# A helical minibinder against a Vibrio DUF4272 domain

A tyrosine sits amid the nonpolar side chains of a helical face of the target, a DUF4272 domain-containing protein from Vibrio. Around this patch lie acidic loop residues, a glutamine and an arginine. The binder, 65 residues long, lays its second helix across the site. Binding has not been measured, and every structure and outcome described here is a computational prediction.

Target sequence: MNNLALTIGGESEDTPRSSKEIAERALCLFVLIEHVMTDHEDAMERRLWLEDKGLTNSLTKPEREFLYSDNPTKQQDINTSWLSECLCILLWSIGYHATIPSNSIKYDAESCMDFMPEYSDVTVDEFISKSLRRSLPDLYKMALDIQSAHREAIDISGASEIIQERHLAINWVVGYCGLPWELVTTDT

Starting binder: VTEEFRRTREELKEELVELEIRLEILYEELESASASGDEDETDELMKEIYRITQKIQRIERFLER

The two are predicted to dock like this:
Amino acid sequence: MNNLALTIGGESEDTPRSSKEIAERALCLFVLIEHVMTDHEDAMERRLWLEDKGLTNSLTKPEREFLYSDNPTKQQDINTSWLSECLCILLWSIGYHATIPSNSIKYDAESCMDFMPEYSDVTVDEFISKSLRRSLPDLYKMALDIQSAHREAIDISGASEIIQERHLAINWVVGYCGLPWELVTTDT
Amino acid sequence: VTEEFRRTREELKEELVELEIRLEILYEELESASASGDEDETDELMKEIYRITQKIQRIERFLER
């Protein structure tokens, strides 16, 4: 029943993600967010773009099912829209944003359009090569800060989607328990 | 709750104390490593501090239930 909660040593080796892994994931998240924002218009072009750039392996299975579905559900749109908060953390992690917004302010995904390949003269290779992952101490400090804010938000109000999504993203960046994106947890 | 569950909770409370002590030691070591400019040691210490902090919170969450 609660053996997973009792599994204090259930930690696999933490494996922080590389700049390349984070950058490729960010590109996929932006495509998924765009898919929601455009109400799924031009879905085939979006799918082909990811395939042509070799980025489909950076999609999770549920994300692939969403992007390739002819009839995505409204719940899939809602769930996908929250990936903007994850994108914020990923872009911060590789140096494209100096700061993240307050825990009470949603990330504006339009703020990254000037440097994303889909909306600029920057190629995918250039985007990746300019990605400079932050130092491990900086990443772990952000993870600890988000974890503390998340625990406080749960204690006061019971939940916060902004903080929860950011917490999932930073835990993936630092490689918490070696878990893939789909399985990463905040343990909160 | 069975007797096994009660003993498990007591063991977790004891481990929580040990982890908090370990965490204090790690922060002291981090301060020393940072002052000496040892980047590899600083990286390893931050990783361990993060892991211990996550473990403490898992135990605390379990004990709240």
């Amino acid at each position: 029943m609660n053996n997973l909660a009792l599994t204090i040593g259930g930690e696999s080796e933490d494996t922080p993600r590389s700049s390349k892994e984070i950058a490729e994931r960010a590109l996929c998240l932006f495509v998924l967010i765009e898919h929601v924002m455009t109400d799924h218009e031009d879905a085939m072009e979006r799918r082909l773009w990811l395939e042509d750039k070799g980025l489909t392996n950076s999609l999770t299975k549920p994300e692939r099912e969403f992007l390739y579905s002819d009839n995505p559900t409204k719940q899939q749109d809602i769930n996908t829209s929250w990936l903007s908060e994850c994108l914020c953390i990923l872009l911060w992690s590789i140096g494209y944003h100096a700061t993240i917004p307050s825990n009470s302010i949603k990330y504006d995904a339009e703020s990254c359009m000037d440097f994303m390949p889909e909306y600029s003269d920057v190629t995918v290779d250039e985007f990746i090569s300019k990605s400079l992952r932050r130092s491990l101490p900086d990443l772990y400090k952000m993870a600890l800060d988000i974890q503390s804010a998340h625990r406080e938000a749960i204690d006061i109000s019971g939940a916060s989607e902004i903080i929860q999504e950011r917490h999932l993203a930073i835990n993936w960046v630092v490689g918490y328990c070696g878990l893939p994106w789909e399985l990463v947890t905040t343990d909160t | 709750v069975t007797e096994e569950f009660r003993r498990t909770r007591e063991e977790l409370k004891e481990e929580l104390v040990e982890l908090e002590i370990r965490l204090e030691i790690l922060y002291e070591e981090l301060e020393s490593a940072s002052a000496s400019g040892d980047e590899d040691e600083t990286d390893e210490l931050m990783k361990e501090i993060y892991r211990i902090t996550q473990k403490i919170q898992r135990i605390e969450r379990f004990l709240e239930r």

Each mutant is made from the running best, initially the starting binder, and compared with it. All changes are to the binder.

## The middle and end of the binding helix

The mutant combining Y50P, R51F and K55R underperforms in silico. In the starting binder, Y50 rests against target Y140, A143, L144 and Y176 and hydrogen bonds to N171. Binder R51 forms salt bridges with target E11 and D14, while K55 has no lasting contact. The mutant cannot be placed reliably on the target. Proline tends to disrupt helices and phenylalanine cannot pair with acids, but the individual effects are not separable.

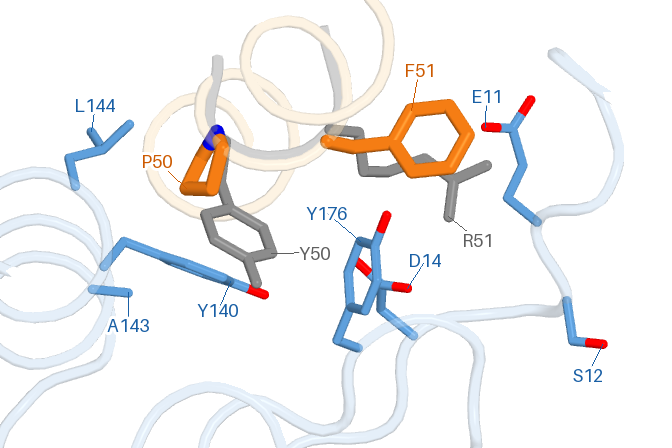
Y50P and R51F, overlaid on the earlier pose near target E11, D14, Y140 and Y176, with old side chains in gray, new ones in orange and target residues in blue. Dashes in these pictures mark polar contacts in a single prediction; the text follows the consensus of the predictions, so the two can differ.

E64R is predicted to diminish binding. Near the binder's C-terminus, E64 forms a salt bridge with target R151, and without it the binding mode becomes uncertain. The charge reversal probably turns an attraction into a repulsion.

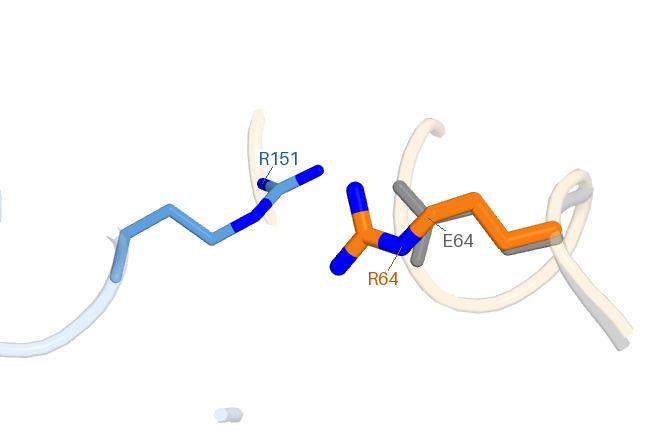
E64R, overlaid on the earlier pose beside target R151.

Y50M is expected to give a weaker binder, and its position on the target is poorly defined. Methionine is hydrophobic, but it has neither the broad ring that meets target Y140, L144 and Y176 nor a hydroxyl for N171. Grease alone appears insufficient here.

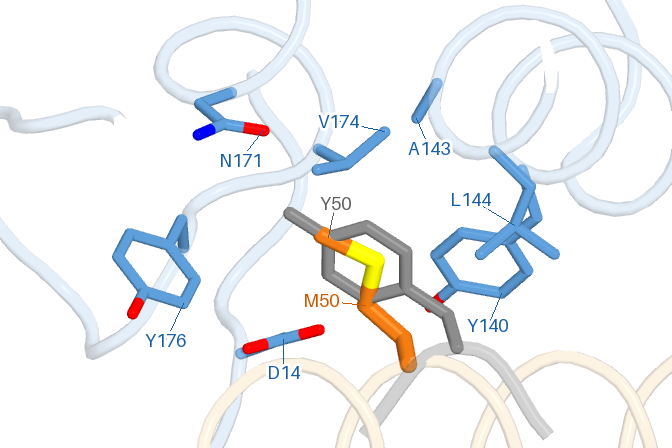
Y50M among target Y140, A143, L144, N171 and Y176.

R58Q is predicted to boost binding greatly and becomes the running best. Binder R58 forms a salt bridge with target D187, which the glutamine only grazes. Meanwhile, binder R51 gives up its salt bridge with target E11 and comes to rest against C177. The shorter, neutral side chain may let the helix settle differently, although these contacts do not account for so large a gain.

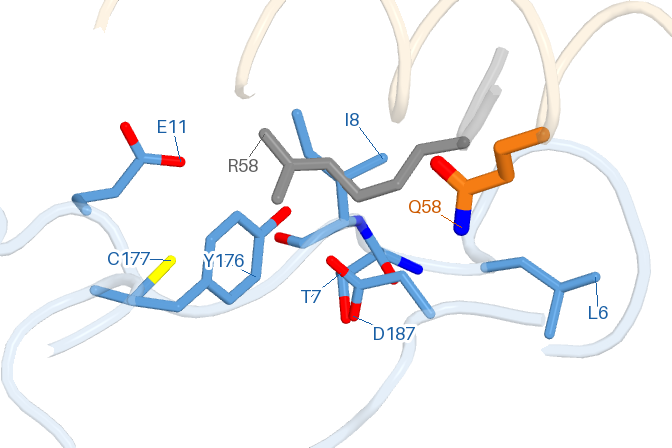
R58Q with target E11, Y176, C177 and D187.

## The margins and the hydrophobic patch

F62Y is predicted to be tolerated, with no clear gain, and is not retained. Neither ring keeps a contact with the target from this spot late in the second helix, so the added hydroxyl has no evident partner.

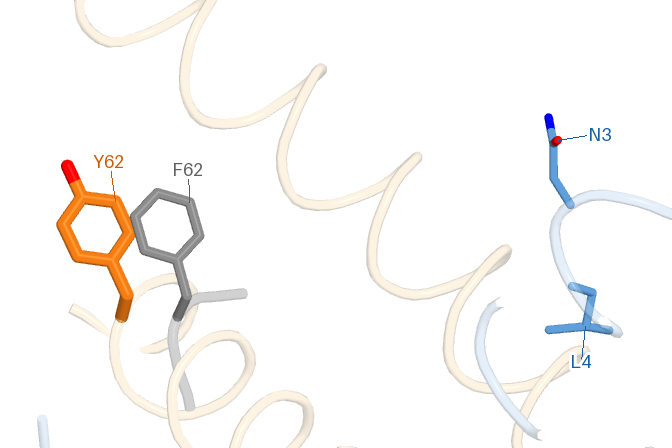
F62Y near target N3 and L4.

Together, F5Y, M46R and Q57N are expected to reduce affinity sharply. Binder F5, on the first helix, does not engage the target, whereas M46 lies against target P137 and Y140, and Q57 against Q147 and R151. No dependable complex emerges for the mutant. A charge on the nonpolar patch is a plausible cause, though the shorter reach of asparagine could also contribute.

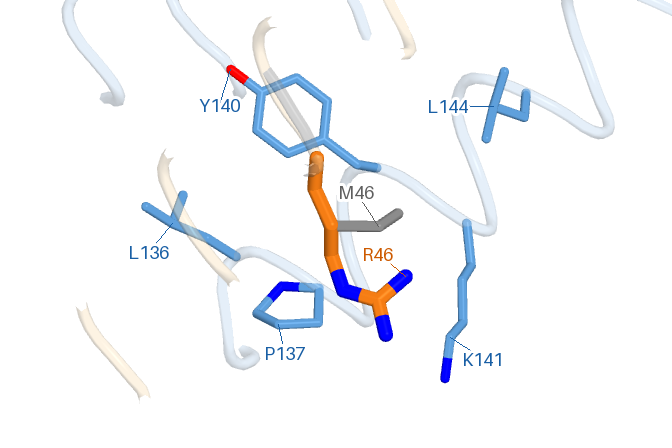
M46R, overlaid on the earlier pose near target L136, P137, Y140, K141 and L144.

The mutant carrying L12F, E60S and F62L performs on a par with the running best in silico and is set aside. Binder positions 12 and 62 lack stable target contacts before and after. Serine at 60 gives up a salt bridge with target R151, which suggests that this pairing is dispensable, at least in this combination and with E64 still present.

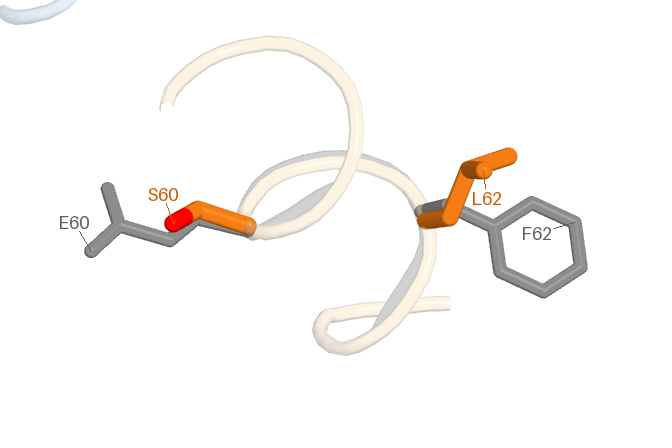
E60S and F62L, with the old binder overlaid on the new pose and no target residue near enough to draw.

M46K is predicted to be severely damaging. It exchanges the methionine covering target P137 and Y140 for a charged side chain of similar length, and the binder no longer docks convincingly. Burying a charge close to target K141 is probably costly, and the same reasoning would apply to the earlier arginine.

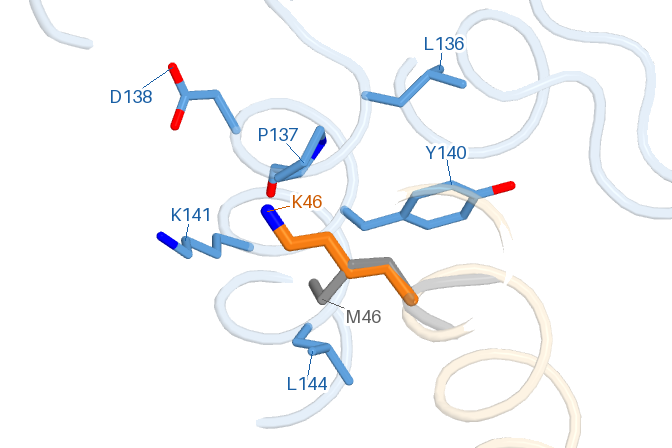
M46K, overlaid on the earlier pose near target P137, Y140, K141 and L144.

F62T leaves predicted binding essentially unchanged and is not carried forward. Threonine, like phenylalanine, makes no persistent target contact. A hydrogen bond appears between binder K47 and the backbone of target D14, without apparent benefit.

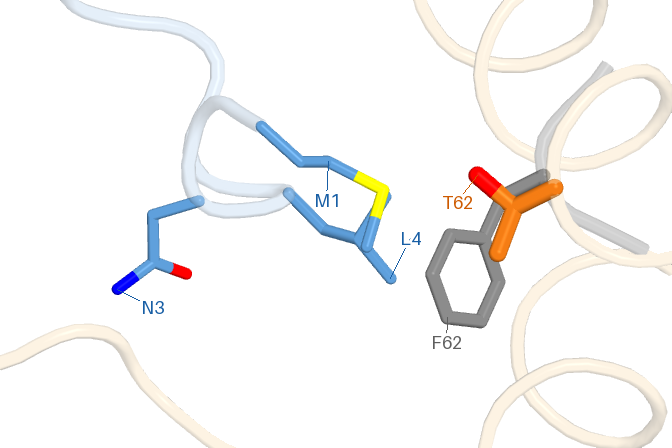
F62T near target M1, N3 and L4.

Y50R is expected to make a much weaker binder. In the running best, binder Y50 is surrounded by target Y140, A143, L144, Q147 and Y176 and hydrogen bonds to H167 and N171. With arginine, the placement of the binder is unresolved. Arginine can donate hydrogen bonds, but it is flexible and charged. As with methionine, the likely inference is that this pocket prefers a neutral ring with a polar tip.

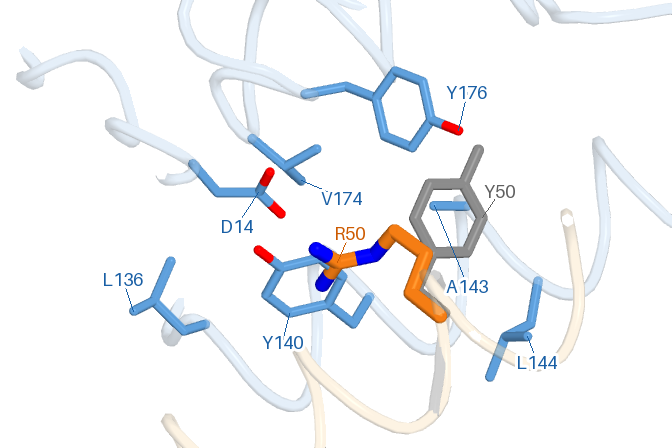
Y50R, overlaid on the earlier pose among target Y140, A143, L144 and Y176.

## The acidic edge and the center of the site

E48K outperforms the running best in silico and replaces it, so later mutants carry both R58Q and E48K. Binder E48 has no sustained target contact, whereas lysine leans against target E11. Binder K47 also gains a hydrogen bond to the backbone of target D14, but that bond brought no advantage with F62T. A better charge match to this acidic stretch is the likelier explanation, even though K48 forms no salt bridge.

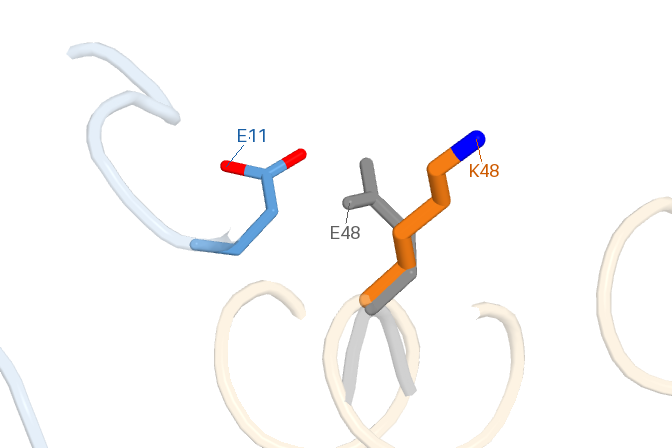
E48K beside target E11.

K47R is predicted to be neutral, and lysine stays. Arginine preserves the packing against target D14 and Y140 but drops the hydrogen bond to the D14 backbone. Either long, basic side chain seems to suit this boundary between an acid and an aromatic ring.

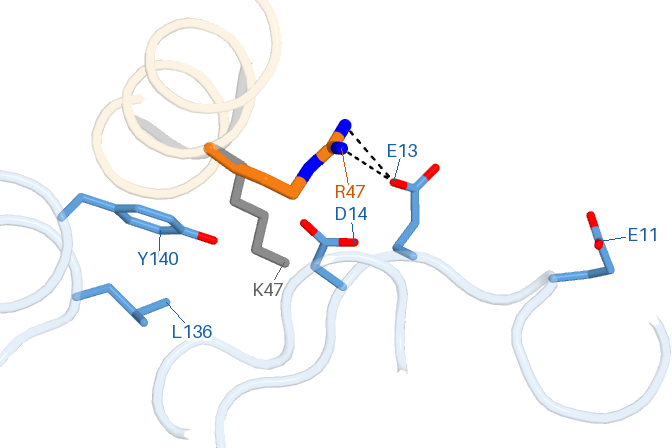
K47R with target E11, E13, D14, L136 and Y140.

For Q54H, expected affinity is about the same, and the change is not adopted. Binder Q54 hydrogen bonds to target Q147 and the backbone of T186. Histidine keeps these bonds, adds one to H167 and touches Y176 and D187, while binder T53 gains a hydrogen bond to Q147. The richer network brings no predicted advantage, perhaps because polar groups must shed water to form it.

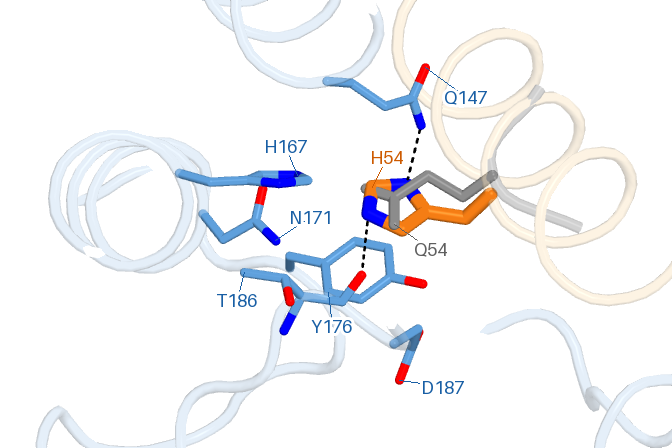
Q54H among target Q147, H167, Y176, T186 and D187.

I49M underperforms by a wide margin in silico. Binder I49 only brushes target L144, and methionine loses that contact. Farther along the helix, Q54 gains a hydrogen bond to target H167, while E64 loses its salt bridge with R151. The branched isoleucine may help position the helix, but the local contacts leave the size of the loss unexplained.

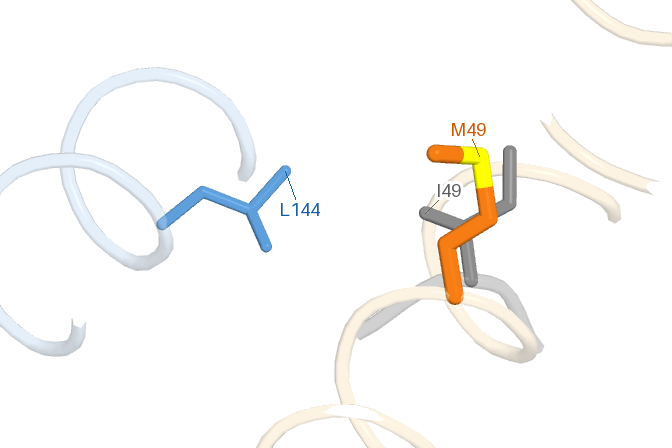
I49M beside target L144.

R51F, on its own, is predicted to diminish binding strongly. Binder R51 forms a salt bridge with target D14, hydrogen bonds to the backbone of G10, and lies along E11, Y176 and C177. Phenylalanine keeps only the packing on E11 and Y176, and binder Q54 loses its bond to the backbone of target T186. The ring probably leaves the acidic edge without a polar partner.

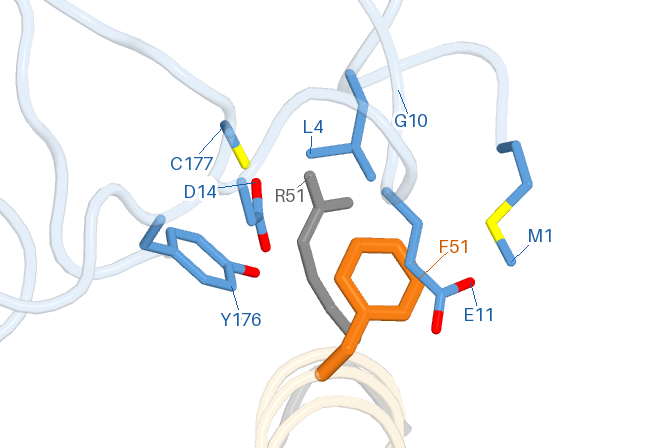
R51F among target G10, E11, D14, Y176 and C177.

The combination of R51H, Q54A and Q57Y is predicted to be advantageous and becomes the running best. Binder H51 packs against target E11 and Y176 as phenylalanine did, but also hydrogen bonds to D14 in place of the arginine's salt bridge. A54 surrenders the glutamine's hydrogen bonds and only skims target Q147, Y176 and D187. Y57 keeps the contacts with target Q147 and R151 and extends to S148.

Elsewhere, binder M46 reaches target K141, and K47 moves its hydrogen bond from the backbone of target D14 to that of E11. Broader packing by the tyrosine may contribute to the gain, but no mutant isolates any of these changes.

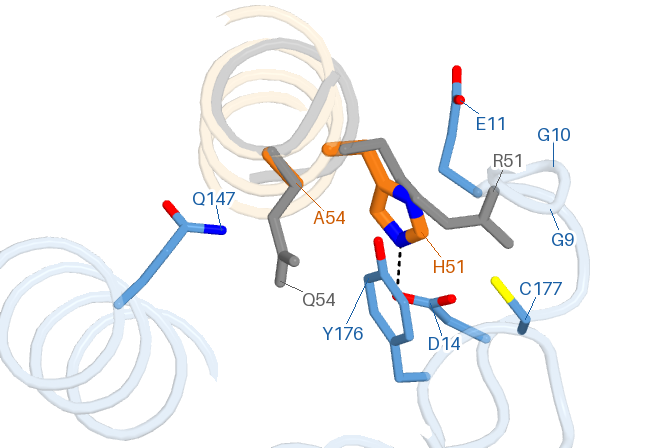
R51H and Q54A with target E11, D14, Q147 and Y176.

## The interface as a whole

This last mutant is the best design overall, carrying E48K, R51H, Q54A, Q57Y and R58Q. It far outperforms the starting binder in silico, and its interface is modelled with confidence.

Final binder: VTEEFRRTREELKEELVELEIRLEILYEELESASASGDEDETDELMKKIYHITAKIYQIERFLER

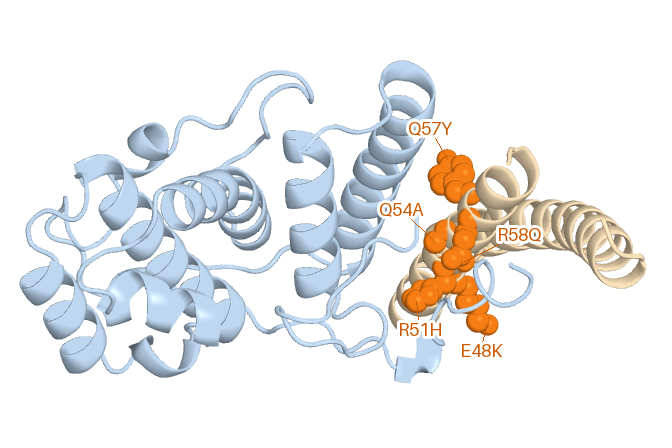
The final complex, with the target in pale blue, the binder in pale orange and side chains that differ from the start as orange spheres.

The predictions favor a helix anchored by tyrosine at binder position 50, with its ring against target Y140, L144 and Y176 and hydrogen bonds to H167 and N171. Beside it, they favor methionine at 46 over target P137 and Y140, and isoleucine at 49 against L144. Basic residues at 46 or 50, and methionine at 49 or 50, are best avoided.

Along the acidic edge, the models prefer lysine to glutamate at binder position 48 and accept lysine or arginine at 47. Position 51 appears to need a polar partner for target D14, such as arginine or histidine, rather than phenylalanine.

Toward target R151, the predictions favor glutamate over arginine at binder position 64, while positions 60 and 62 look more permissive. Tyrosine at 57 and alanine at 54 are supported only together with H51. At 58, glutamine is strongly preferred to arginine despite the lost salt bridge, so additional polar contacts do not by themselves promise tighter predicted binding to this target.